# Tuning a nanobody against a circadian clock protein

The target was a circadian clock protein, or possibly one domain of it: MTAAAMEQDGYNLRLYVAGQTPKSVAALANLKKLCETHLPGRYTIEVIDLMKDPALAQRDQIVAIPTLIRQLPEPLKRIIGDLSNAEKVLVGLDIAPS

The starting nanobody, numbered sequentially like the target: QVQLQESGGGLVQAGGSLRLSCAASGTFFIILYMGWYRQAPGKERELVASITSDGTTNYADSVKGRFTISRDNAKNTVYLQMNSLKPEDTAVYYCAVATTYSRRSESDFFYWGQGTQVTVSS

Predicted structure:
């Protein structure tokens, strides 16, 4: 299986934070754990720190932090919060509970 | 596009020290992975040390206790302090960074530096 083949079936996830605080580190850790459990081999994660480029909040319509955006598969999904409730995140990403 | 600027290589006698630096620019993403790989002539490129954005480090067994990786998140810069250098540490050292996390395909997302030569004479 090539990397390109994995991307065809995968979830492209983007996490917006404000600073690399303990809360933002925990949100990323929660996201990684959820993805390994429910999307093994089928996800990528990128993280944007709005403190480094605040204009991105307006461009990407981020109204609270942290915010998770599922860019793929379409359509876009948005989840606000620290991602500590795995069931809520799975519903918001439109992933069937396993 | 991530641009990488490496520095700090050179020639040093065995037992000596060098400090490598690699500064990353050109991205609004957090750099989730920074690391150093090395390649000696006729050998495969191998991991030397890595550090994630949360500070978790990993070292090749051959360098544990002698090399220390660190990063400055404000400067998007990774450092490799190399102490007690040995002739077998001679290689081209490459900076690698990633803004994308993927458990099973991490190296597919690396941006690579151009490499800096480290030569350790006996």
């Amino acid at each position: 299986m090539t990397a390109a083949a994995m991307e065809q079936d995968g979830y492209n996830l983007r996490l917006y934070v404000a600073g690399q605080t303990p809360k933002s580190v925990a949100a990323l850790a929660n996201l990684k754990k959820l993805c390994e459990t429910h999307l093994p081999g089928r996800y990528t994660i990128e993280v944007i720190d709005l403190m480094k480029d605040p204009a991105l909040a307006q461009r990407d319509q981020i109204v609270a932090i942290p915010t998770l955006i599922r860019q793929l598969p379409e359509p876009l999904k948005r989840i606000i919060g620290d991602l500590s409730n795995a069931e809520k995140v799975l519903v918001g990403l439109d992933i069937a509970p396993s | 596009q991530v641009q990488l600027q490496e520095s700090g290589g050179g020639l040093v006698q065995a037992g000596g020290s060098l400090r490598l630096s690699c500064a990353a620019s050109g991205t609004f993403f957090i750099i989730l992975y920074m690391g150093w790989y090395r390649q000696a002539p006729g050998k495969e490129r191998e991991l030397v040390a890595s550090i994630t954005s949360d500070g978790t480090t990993n070292y090749a067994d051959s360098v544990k206790g002698r090399f220390t990786i660190s990063r400055d998140n404000a400067k998007n810069t990774v450092y490799l302090q190399m102490n007690s250098l040995k002739p077998e540490d001679t290689a081209v050292y490459y900076c690698a960074v990633a803004t994308t996390y993927s458990r099973r395909s991490e190296s597919d997302f690396f941006y690579w530096g151009q490499g800096t030569q480290v030569t350790v004479s006996s």

All structures and binding effects here are predictions from computation, not measurements.

## Trial 1

With T99→Y/Y101→H/S102→L in the binder's CDR3, the modelled interaction got much weaker, so the starting design remained the baseline. Y101 had rested against the target's K32 and Y43 and hydrogen-bonded to I45, backbone to backbone, while T99 and S102 only grazed the surface. The nanobody shifted pose, and none of the new residues kept a lasting contact.

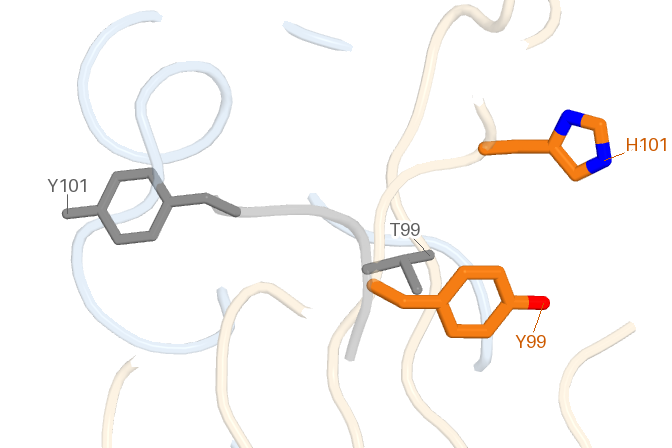
Y101→H and T99→Y with the old binder overlaid on the new pose, old side chains gray and new ones orange; target residues, blue elsewhere, are too distant to draw. In every panel, a dashed line is a polar contact in that particular model; the discussion ignores those that don't recur across predictions.

## Trial 2

F28→N/I30→Y/S102→D was expected to reduce affinity sharply and was dropped. In CDR1, F28 had covered the target's I48 and L56, while I30 touched Q20, V47 and D49 and made a backbone hydrogen bond with V47. Polar asparagine is a poor cover for a greasy patch, but no reliable pose emerged to show which substitution mattered.

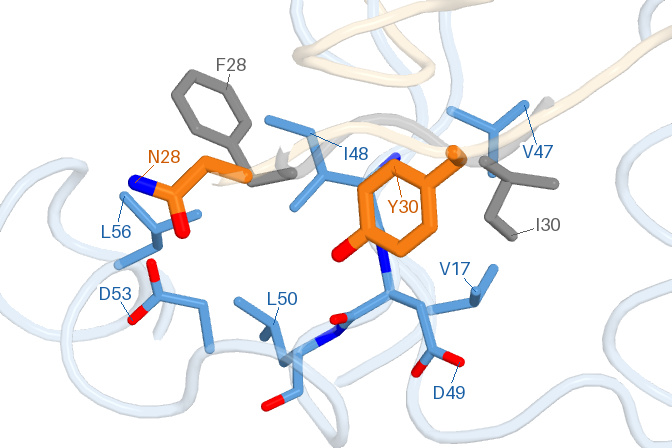
F28→N and I30→Y overlaid on the baseline pose, near target V47, I48, D49 and L56.

## Trial 3

T100→I, in CDR3, made the modelled interaction far weaker, leaving the baseline unchanged. Threonine had sat against the target's T44 and hydrogen-bonded to E46. Isoleucine is also branched, but it is larger and lacks the hydroxyl; either difference might explain why the complex became uncertain.

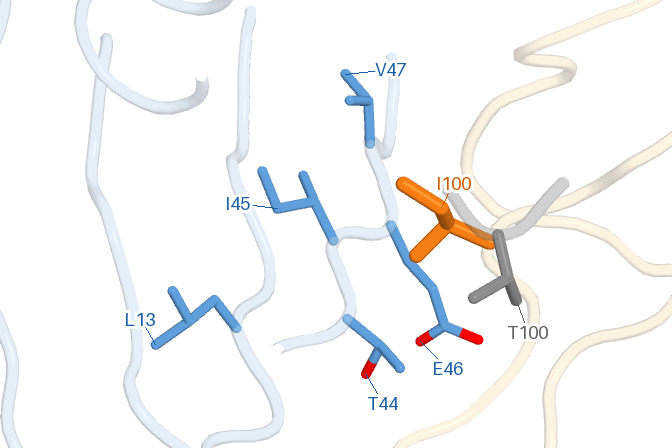
T100→I overlaid on the baseline pose, beside target T44, I45 and E46.

## Trial 4

F29→L/Y101→F/S105→D was predicted to reduce affinity greatly and was not kept. The binder's F29 had lain across the target's R14, E46 and I48, where a flat ring can cover the carbon portions of long side chains. That ring and Y101's hydroxyl disappeared together, and previously uninvolved position 105 gained a charge. No dependable pose remained.

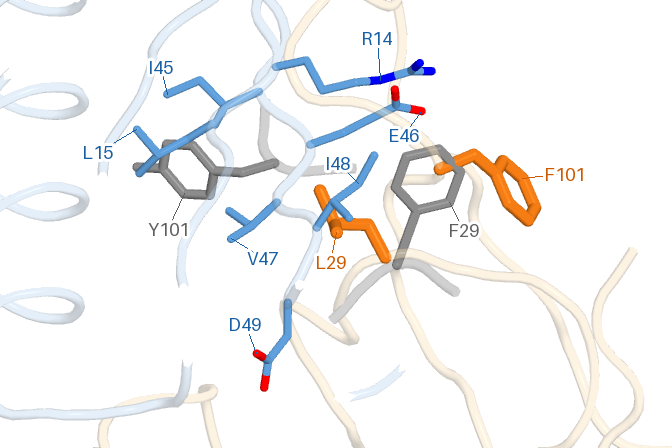
Y101→F and F29→L overlaid on the baseline pose, near target R14, I45, E46 and I48.

## Trial 5

Under F28→L/F29→I/S102→F, the modelled interaction weakened severely, and the baseline stood. Both CDR1 rings that flanked the target's I48 became smaller aliphatic groups, while position 102 grew bulky near target Y43 and T44. Lost coverage or new crowding could account for the unresolved pose.

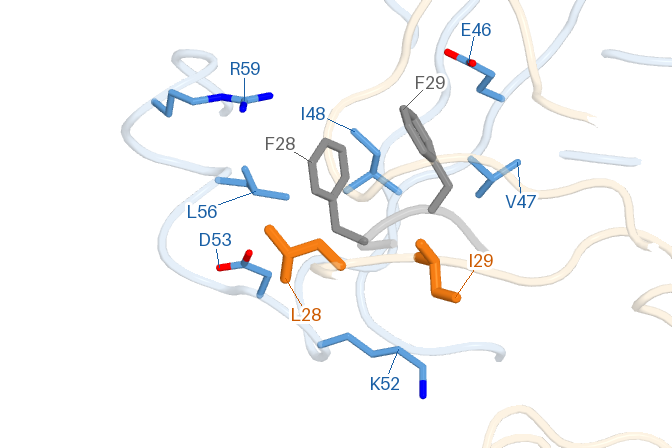
F28→L and F29→I overlaid on the baseline pose, near target E46, I48 and L56.

## Trial 6

F29→W/T99→R/S105→F was expected to cost a great deal of affinity and was discarded. All three side chains grew, including those at binder position 29, already against the target's R14, E46 and I48, and position 99, which had brushed I45, E46 and V47. Crowding is plausible, though the placement was too uncertain to tell.

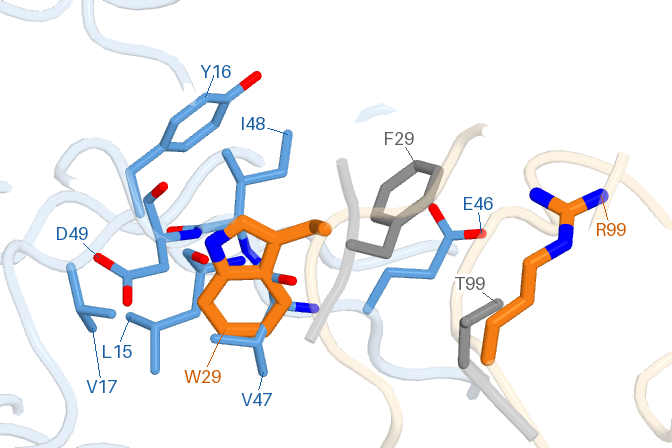
F29→W and T99→R overlaid on the baseline pose, near target E46, V47 and I48.

## Trial 7

L32→D, in CDR1, left the modelled interaction much weaker, so leucine stayed. It had made a hydrophobic contact with the target's V47. Aspartate instead formed a salt bridge with target K23, in a different pose. Apparently the new charge pair could not make up for losing the original fit.

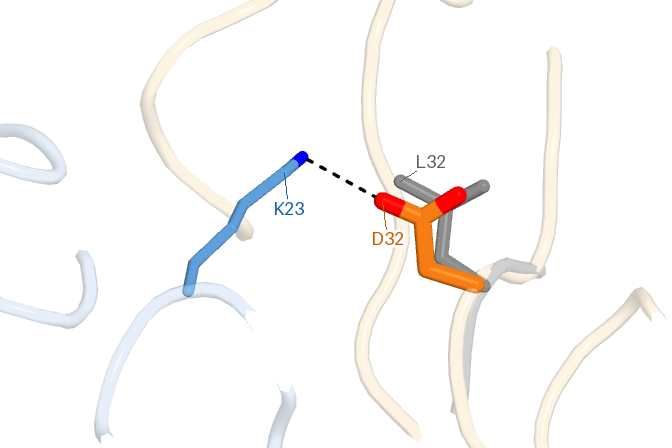
L32→D beside target K23, with the old binder overlaid on the new pose.

## Trial 8

For I30→Y/R103→P/R104→G, expected affinity fell steeply, and the baseline was retained. The binder's R103 had touched the target's E36, and R104 had touched G41. The variant removed both arginines, altered CDR3's backbone flexibility and put a large ring near target V47. With no credible pose, these effects could not be separated.

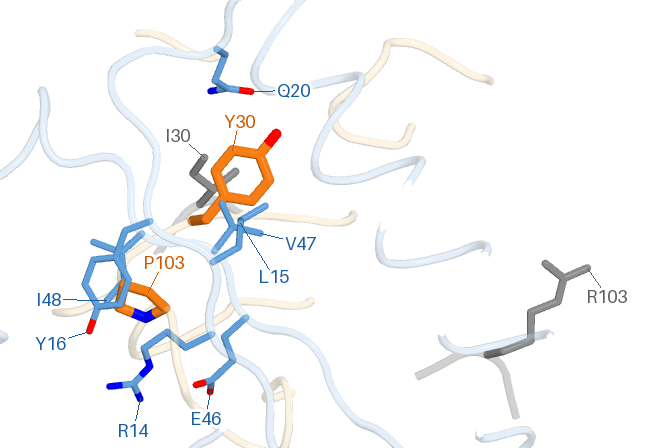
I30→Y and R103→P overlaid on the baseline pose, near target Q20, E46 and V47.

## Trial 9

T100→N was predicted to reduce affinity heavily, and threonine was kept. Asparagine can donate hydrogen bonds, yet it gave no clear pose in place of threonine's contacts with target T44 and E46. Together with the isoleucine result, this suggests that threonine's compact shape matters, beyond polarity or branching alone.

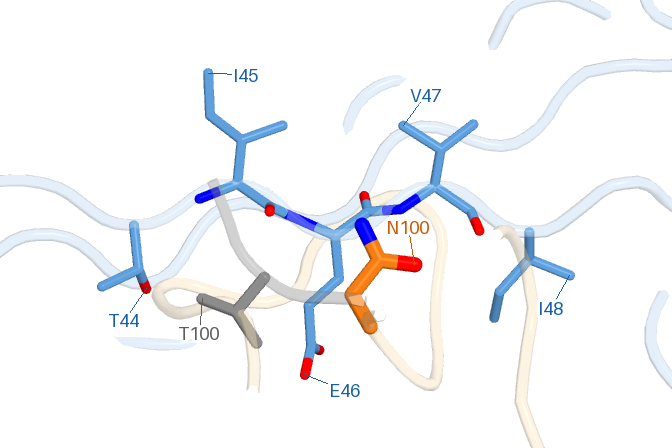
T100→N overlaid on the baseline pose, beside target T44 and E46.

## Trial 10

F28→L/L32→D/F109→R gave a far weaker modelled interaction with no settled pose, and was set aside. The original residues had covered the target's I48 and L56, V47, and T44, respectively. L32→D had been very damaging alone, so little can be inferred about its companions.

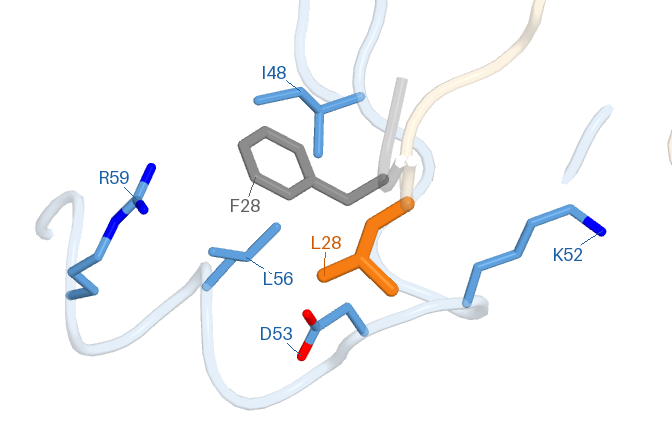
F28→L overlaid on the baseline pose, near target I48 and L56.

## Trial 11

D54→S/Y101→V/S105→V was expected to lower affinity drastically, and the baseline carried on. D54, in CDR2, had only skimmed the target's V25, and S105 had no regular partner. Losing Y101's broad contact with target K32, Y43 and I45 is the likeliest cause, although no substitution was isolated and the pose was unreliable.

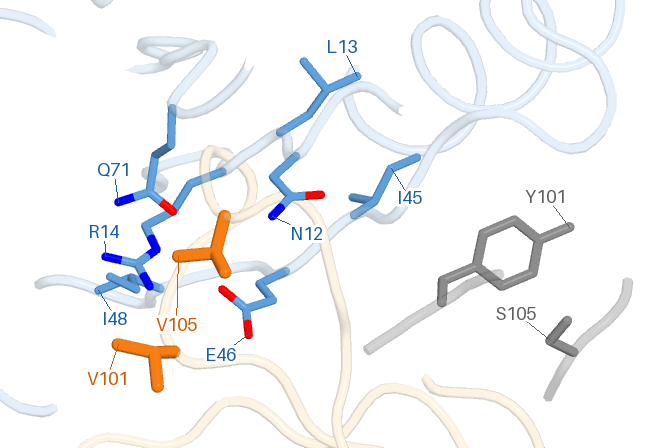
Y101→V and S105→V overlaid on the baseline pose, near target R14, I45 and E46.

## Trial 12

With D54→H, the modelled interaction got much weaker, and aspartate stayed. A small acid gave way to a larger ring, and the nanobody no longer had a convincing placement. The original glancing contact with the target's V25 does not explain so large an effect.

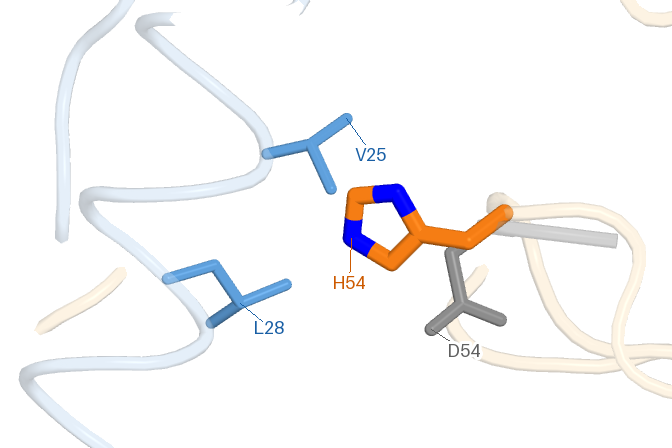
D54→H overlaid on the baseline pose, near target V25 and L28.

## Trial 13

F28→L/L32→G/S53→A was predicted to reduce affinity strongly and was not adopted. Binder position 28 offered less surface to the target's I48 and L56, and glycine left no side chain for V47. S53, in CDR2, had only brushed target Q20 and L28, so the CDR1 losses more plausibly explain the ill-defined pose.

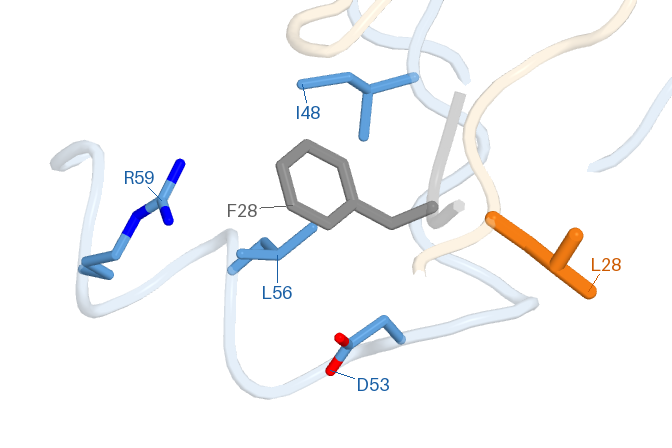
F28→L overlaid on the baseline pose, near target I48, D53 and L56.

## Trial 14

F29→L/I30→F/Y101→L greatly weakened the modelled interaction, so the baseline held. The nanobody adopted another pose in which none of these residues had a persistent contact, losing the backbone bonds from positions 30 and 101 to the target's V47 and I45. All three replacements were hydrophobic, suggesting that greasiness is not enough without matching shapes.

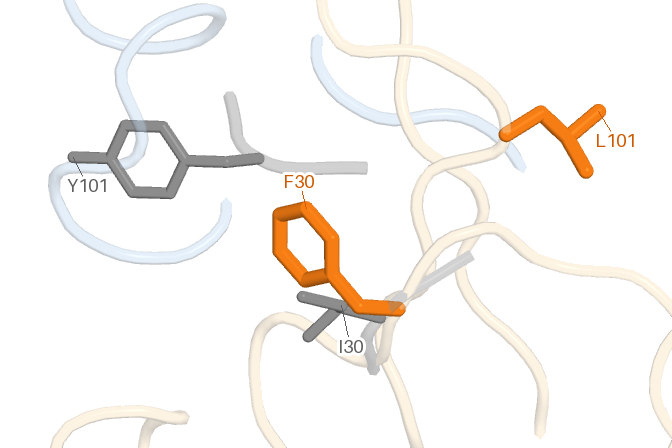
Y101→L and I30→F with the old binder overlaid on the new pose, with no target residue near enough to draw.

## Trial 15

L32→E/Y101→W/S102→Q brought a large drop in expected affinity and was left behind. It put an acid where leucine had met the target's V47 and a bigger ring where tyrosine had met K32, Y43 and I45. The result echoes L32→D, but the accompanying changes and doubtful pose leave the cause open.

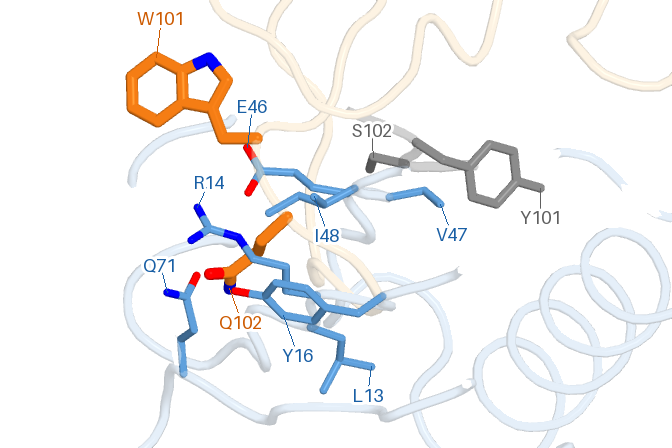
Y101→W and S102→Q overlaid on the baseline pose, near target R14, E46 and V47.

## Trial 16

With F28→Y/S53→E/D54→S, the modelled interaction got stronger, and this became the baseline. The binder's Y28 preserved the ring contacts with target I48 and L56, also touched D53, and made a backbone-to-backbone hydrogen bond with D49. Binder E53 reached further than serine, lying against target L28 and forming a salt bridge with K32. S54 had no regular contact.

Glutamate seems well suited here, with a carbon stem for the leucine and a charged tip for the lysine. Still, the gain belongs to the three substitutions together.

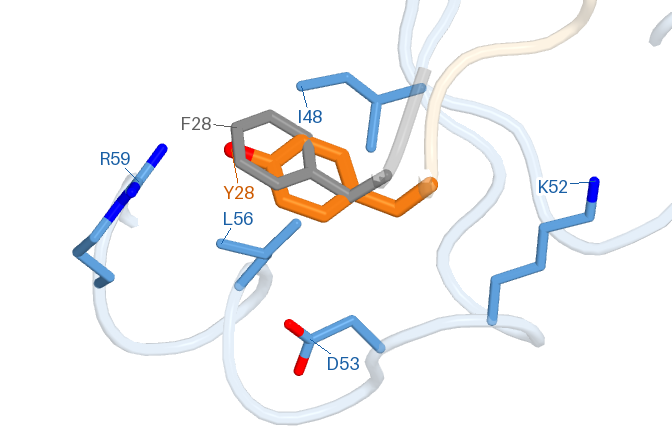
F28→Y beside target I48, D53 and L56.

## Trial 17

R103→G, in CDR3, was expected to enhance affinity and joined the baseline. In the preceding design, arginine had formed a salt bridge with the target's E36; glycine only grazed E36 and Y43. Meanwhile, binder S102 gained a backbone hydrogen bond to target Y43, and T100 lost its hydrogen bond to E46. Glycine's flexibility may have let the loop settle more comfortably.

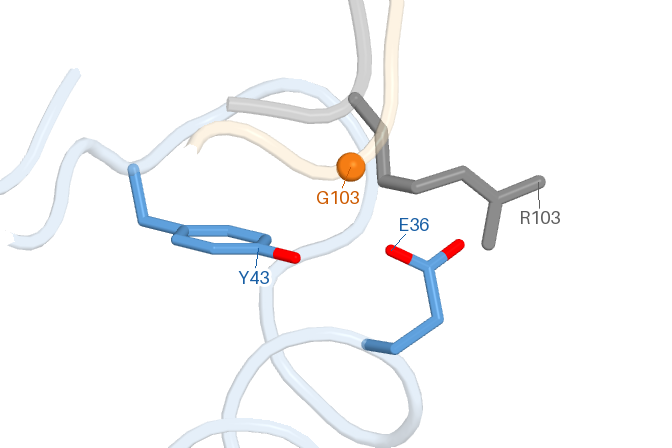
R103→G near target E36 and Y43.

## Trial 18

I30→R, in CDR1, made the modelled interaction far weaker and was not carried forward. Isoleucine had nestled against the target's V47 and D49 while its backbone bonded to V47. Despite the nearby acid, arginine produced no trustworthy pose, perhaps because a long, charged side chain fits poorly where the two backbones meet.

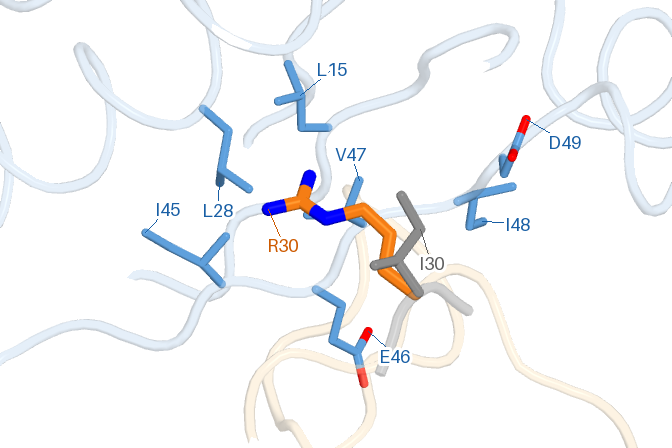
I30→R overlaid on the baseline pose, near target I45, V47 and D49.

## The resulting design

The best design came from trial 17 and carried F28→Y/S53→E/D54→S/R103→G: QVQLQESGGGLVQAGGSLRLSCAASGTYFIILYMGWYRQAPGKERELVASITESGTTNYADSVKGRFTISRDNAKNTVYLQMNSLKPEDTAVYYCAVATTYSGRSESDFFYWGQGTQVTVSS

Its modelled interaction was much stronger than the starting design's, and its interface was predicted with confidence. Although R103 was gone, the binder's R104 formed a salt bridge with target E36 and rested on P40 and G41.

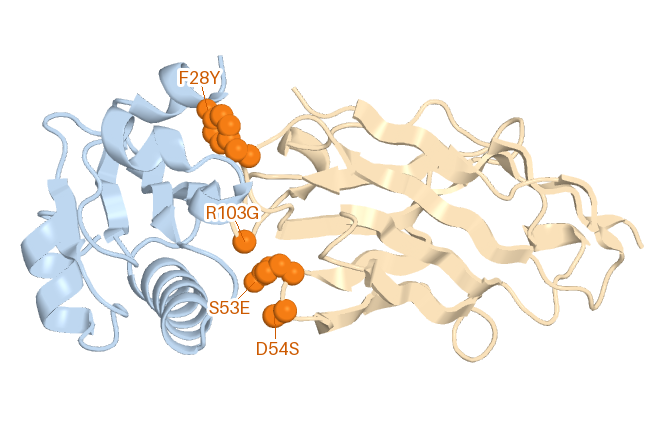
The whole complex, with the target pale blue, the binder pale orange and the side chains changed from the start as orange spheres.

## What this target wants from a binder

The predictions favor a binder that grips the target's strand from Y43 to D49, with backbone hydrogen bonds from binder positions 28, 30, 101 and 102. In CDR1, they favor rings at 28 and 29 around target I48, and aliphatic side chains at 30 and 32 against V47. In CDR3, they favor compact threonine at 100, tyrosine at 101 and flexible glycine at 103, with F109 on target T44. Binder E53 and R104 supply complementary charges for the target's helical K32 and E36. The evidence for particular side chains at 28, 29, 53 and 101 comes only from combined substitutions.

The predictions argue against arginine at binder position 30, aspartate at 32, histidine at 54, and isoleucine or asparagine at 100. Every combination that removed a ring at 28, 29 or 101 also fared badly. Above all, they favor preserving the close fit along the strand, even at the price of an individual salt bridge.